Side-chain edits in a minibinder against a STAS/SEC14 domain-containing protein from Cytophagales

Target sequence: MPIPIVESQYTSMYYDEEKKLFEQFWYAESKLMTEEDYKQVHLSWVKKLIKHRYNIRRALLDNLHNFFEMSSELQQWHDQHIHQLVVQNLPDGLNLKVAIVASEDFLTQIGIEHTFLKNQQLNSNTYYFTDIREARDWIMKQQV

Starting binder sequence: MTKKELKDFIEKNYLPFLVKYFKKKTKNMSKEEKLELLDKASKLIKKNFPDHPEFIDKMKKFV

The site combines a helical face of the target (F106, L107, I110, E113, H114, L117) with a neighbouring strand and loops (A102 to E104, Y128 to T130). The binder lays its first two helices across it. The binder has 63 residues, so every higher number below belongs to the target. All structures and binding outcomes here are computed, not measured. Each round edits the best design so far, called the reference.

Round 1 combines F17Y, L37M and L44Y. Binder F17, in helix 1, rests on target A102, Y128, F129 and T130, while in helix 2 L37 touches F106 and L107, and L44 touches L107 and I110. Predicted binding falls sharply, and no reliable pose emerges. The added hydroxyl or bulk may not fit, but the edits cannot be separated.

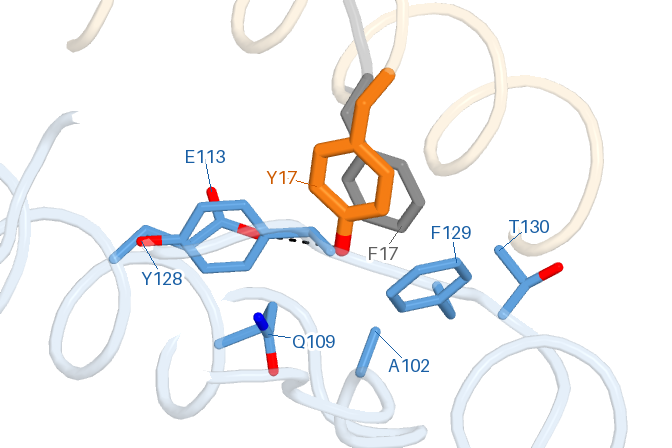
F17Y (old side chain gray, new orange) is shown with target residues in blue, including A102, Y128, F129 and T130. Throughout, dashed lines are the polar contacts of just the one model drawn; only those that persist from model to model count as bonds in the text.

Round 2 makes F17N alone, replacing the ring that lies against that same patch. Expected affinity declines steeply, again without a dependable pose. A small polar amide probably cannot replace the broad nonpolar surface of phenylalanine.

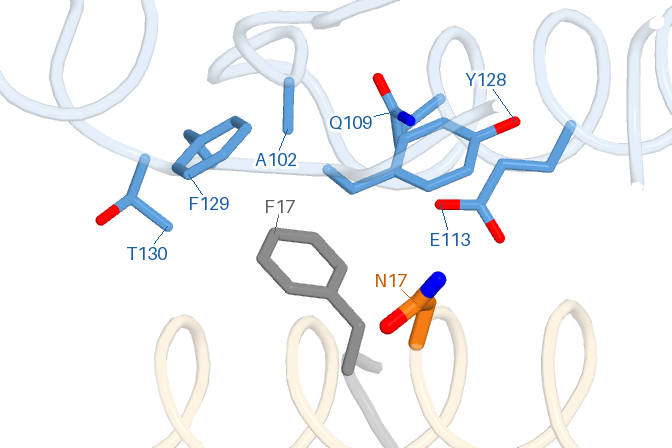
F17N is shown with target A102, Y128, F129 and T130.

Round 3 makes F49Y in the loop after helix 2, where F49 touches target H114 and L117. The variant is predicted to be strongly beneficial and becomes the reference. Y49 keeps H114 but leaves L117, and binder F9 moves from S124 onto L122, T126 and Y128. The hydroxyl forms no hydrogen bond to the target, so the gain may come from helix 1 settling differently.

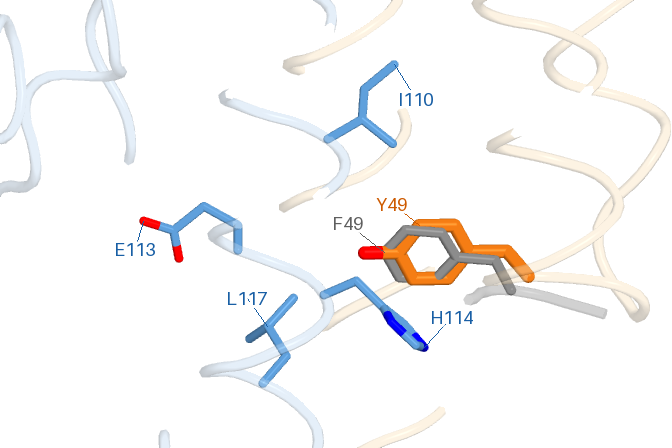
F49Y is shown with target I110, E113, H114 and L117.

Round 4 combines F9E, A41V and F62Y. Binder F9 lies on L117, L122, T126 and Y128, A41 meets F106, and F62 has no lasting target contact. The model suggests much lower affinity. E9 touches only N123 and S124, V41 adds I110, and Y62 stays clear. Trading a well-packed ring for a charge is a plausible cause, though untested alone.

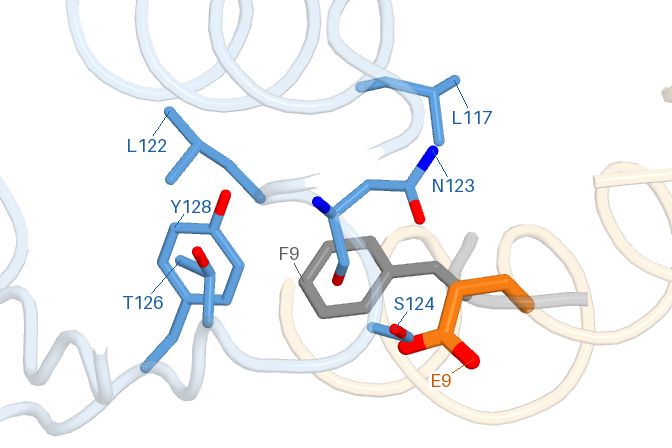
F9E is shown with target L117, L122, N123, S124, T126 and Y128.

Round 5 pairs L44A with M59L. Binder L44 covers L107 and I110, and M59 in helix 3 grazes F106. Binding is predicted to be greatly reduced, and the binder finds no convincing placement. Alanine may leave a gap over the target helix, although M59L could contribute.

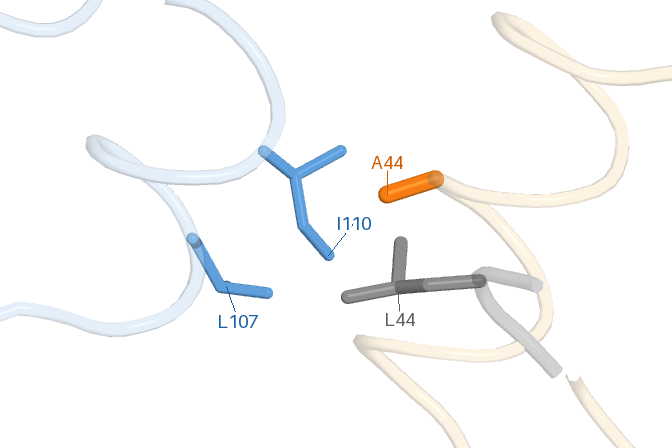
L44A is shown with target L107 and I110.

Round 6 makes Y14D in helix 1. Y14 hydrogen-bonds to the target's Q109 backbone and lies against E113, L117 and Y128. Predicted binding is essentially flat, and the reference stays. D14 makes no stable contact, but binder L18 picks up F106, Q109 and E113, which may compensate.

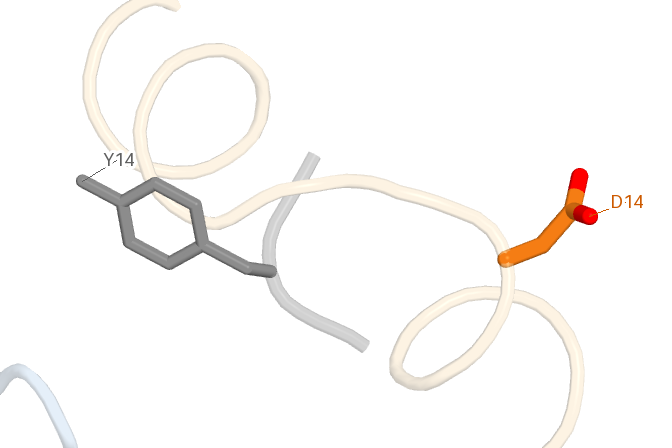
Y14D is shown with the old binder laid onto the new pose and no target residue close enough to draw.

Round 7 pairs N13R with T26V, both in helix 1. N13 only brushes target T126 and Y127, and T26 is off the interface. Expected affinity improves, and both edits are carried forward. R13 hydrogen-bonds to the backbone of S124 and T126 and rests on Y127 and Y128, while V26 remains off the target. Arginine's reach and hydrogen-bond donors suit exposed backbone carbonyls, though valine could also help the binder's fold.

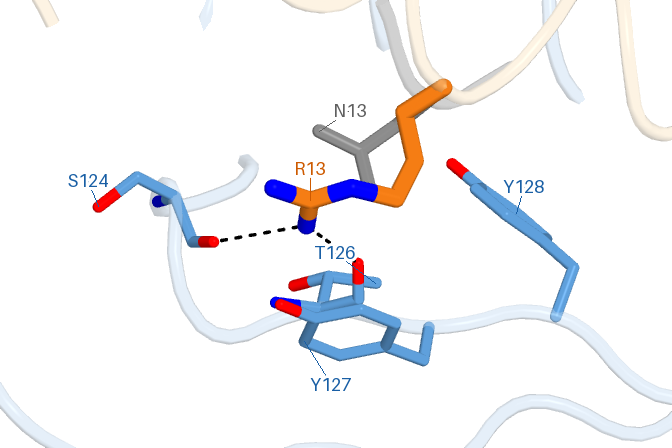
N13R is shown with target S124, T126, Y127 and Y128.

Round 8 combines D8E, L44V and M59L. Binder D8 has no regular contact, L44 spans L107 and I110, and M59 touches F106. The computed effect is detrimental. V44 retains only I110, L59 loses F106, and E8 stays clear. Thinner coverage of the hydrophobic face is a likely reason.

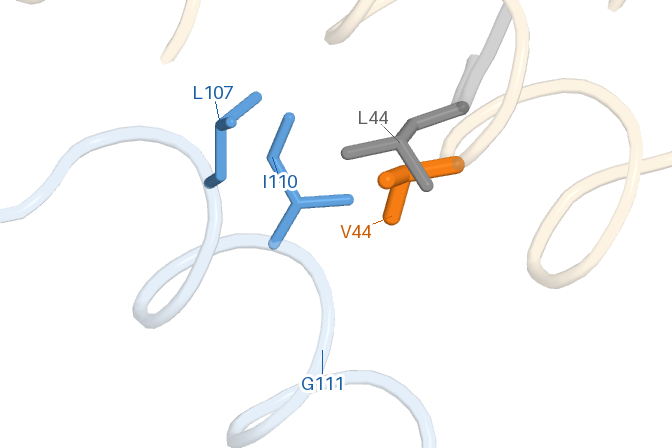
L44V is shown with target L107, I110 and G111.

Round 9 pairs L44V with K47E in helix 2, where L44 bridges L107 and I110 and K47 makes no persistent contact. The model suggests lower affinity. V44 again misses L107, and E47 does not engage the target. The repeat points toward valine, which is shorter than leucine and less suited to a helix.

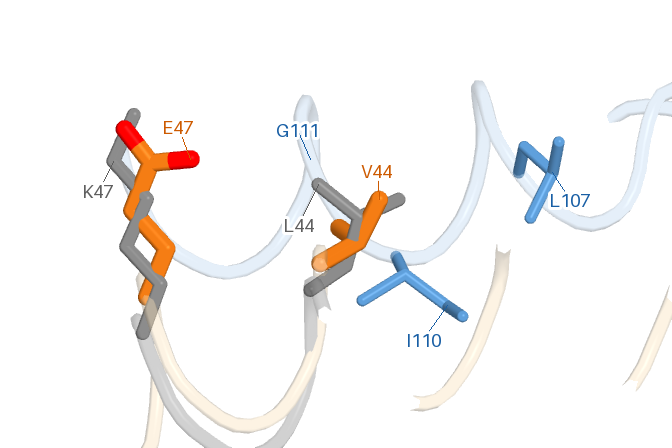
L44V and K47E are shown with target L107, I110 and G111.

Round 10 combines I10N, Y14D and K46E. Binder I10 skims L117, Y14 hydrogen-bonds to Q109 and touches E113, L117 and Y128, and K46 lies off the interface. Binding is predicted to weaken. The pose shifts, placing N10 against Y127 and F129, while D14 and E46 have no stable partners. Helix 1 may be less well anchored in this position.

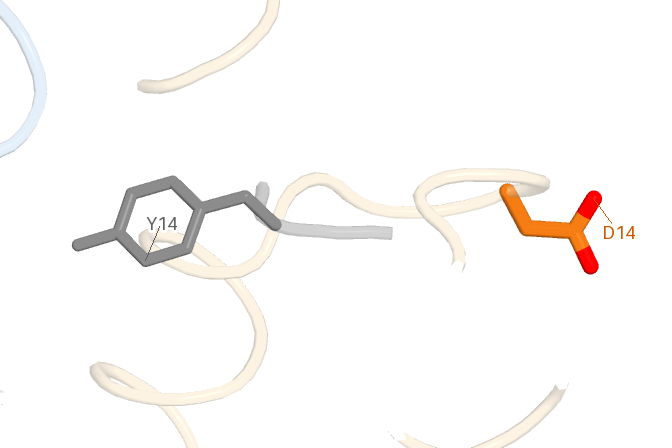
Y14D is shown with the old binder laid onto the new pose and no target residue near enough to draw.

Round 11 pairs I10N with L44V, replacing the light contact with L117 and the leucine over L107 and I110. Predicted binding drops sharply. N10 hydrogen-bonds to N123, but V44 holds only I110, and binder F9 leaves L117 and T126. The new polar contact apparently cannot offset the lost packing.

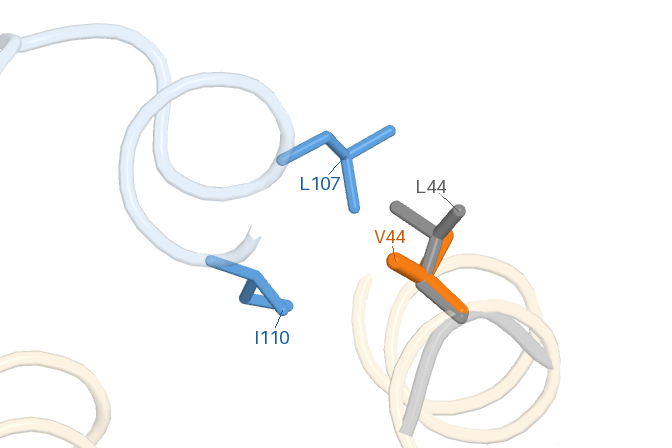
L44V is shown with target L107 and I110, with the old binder laid onto the new pose.

Round 12 combines I10N, Y14D and P16N. Binder I10 is marginal against L117, Y14 engages Q109, E113, L117 and Y128, and P16 has no lasting contact. Expected affinity improves, and all three edits enter the reference. N10 hydrogen-bonds to the side chain and backbone of Q120. D14 hydrogen-bonds to N123 and touches Y128, although it sits near the like charge of E113.

N16 stays off the target, but removing a proline may let helix 1 present these polar groups better. Round 10 shares I10N and Y14D, so the contrast could reflect the presence of P16N, the absence of K46E, or both.

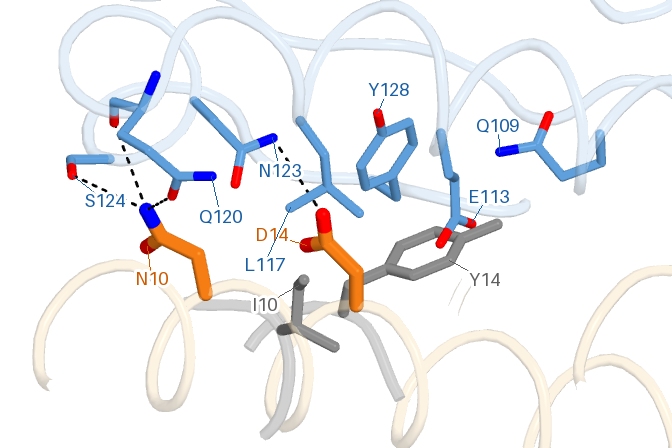
Y14D and I10N are shown with target Q109, E113, L117, Q120, N123, S124 and Y128.

Round 13 pairs N10R with D14E, replacing the binder residues that hydrogen-bond to Q120 and N123. The computed effect is negligible, and neither edit is kept. R10 bonds to N123 and the L117 backbone, while E14 keeps the N123 bond and remains near E113. This polar region seems to accept alternative pairings.

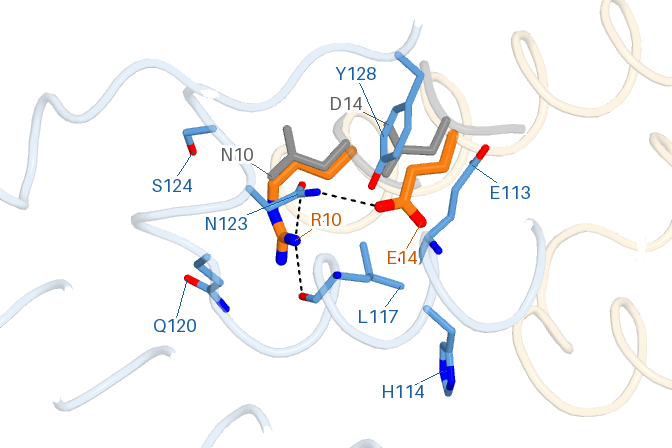
D14E and N10R are shown with target E113, L117, Q120 and N123.

Round 14 pairs F22L with N48Y, at binder positions touching F106 and H114 respectively. The model leaves affinity about where it was, and the reference stands. L22 still meets F106, and Y48 keeps H114, adds I110 and hydrogen-bonds to S72 and Q75. Binder N10 loses its bonds to Q120, which may cancel those gains.

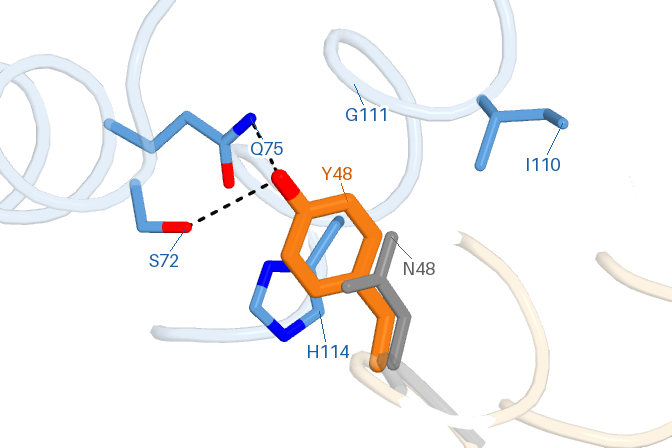
N48Y is shown with target S72, Q75, I110 and H114.

Round 15 makes K7E, where binder K7 lies against Q120. Binding is predicted to be maintained, and the edit is not adopted. E7 keeps the contact, suggesting that this neutral target residue is indifferent to the charge.

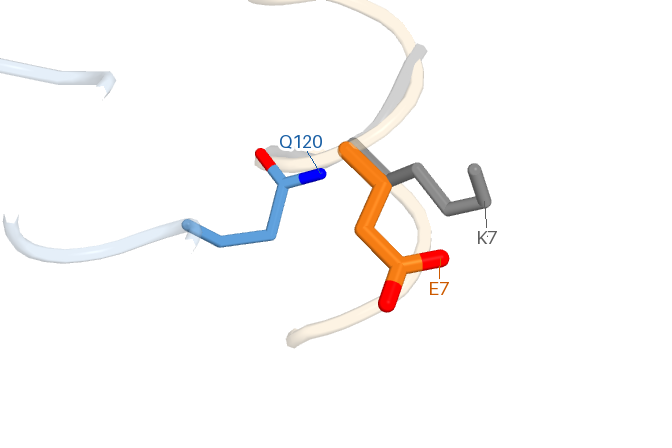
K7E is shown with target Q120.

Round 16 combines L6R, K7Q and L37I. Binder L6 and K7 touch Q120, and L37 touches F106 and L107. Predicted binding is roughly level, so the reference is retained. R6 stays on Q120, Q7 hydrogen-bonds to it while N10 stops doing so, and I37 keeps only F106. The polar contacts appear to be exchanged with little net effect.

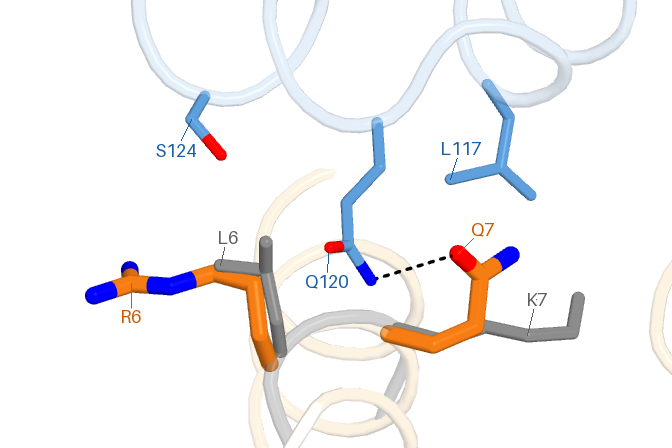
L6R and K7Q are shown with target L117, Q120 and S124.

The best design is the one from round 12, carrying I10N, N13R, Y14D, P16N, T26V and F49Y. It has a confidently modelled interface and is predicted to bind far better than the start.

Final binder sequence: MTKKELKDFNEKRDLNFLVKYFKKKVKNMSKEEKLELLDKASKLIKKNYPDHPEFIDKMKKFV

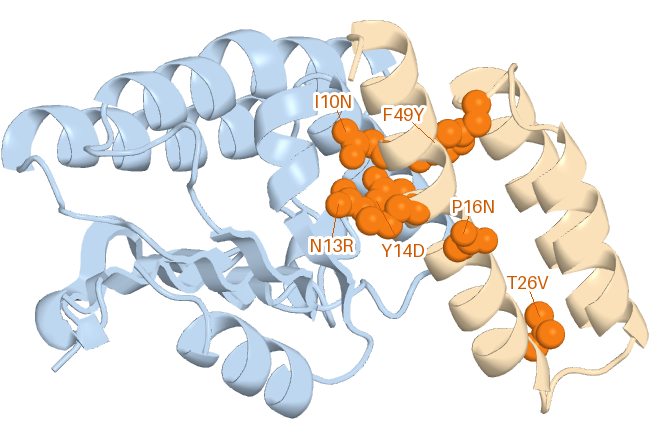
The final complex is shown with the target in pale blue, the binder in pale orange and the side chains that differ from the start as orange spheres.

The predictions favor a hydrophobic centre with a polar edge. Binder F17 should stay a nonpolar ring against target A102 and Y128 to T130, and L18, Y21, F22, L37 and A41 together cover F106. Leucine is preferred at position 44, over L107 and I110, since every variant with alanine, valine or tyrosine there fares worse, always alongside other edits. Tyrosine at 49, near H114 and L117, gives the clearest single gain.

At the edge, the predictions favor arginine at 13 for the target backbone from N123 to T126. They also favor hydrogen-bonding side chains at 10 and 14 for Q120 and N123, though only in designs that also replace P16. Positions 6 and 7 appear tolerant. The changes to avoid are a small polar residue at 17, a shorter side chain at 44 and, less certainly, an acidic residue at 9.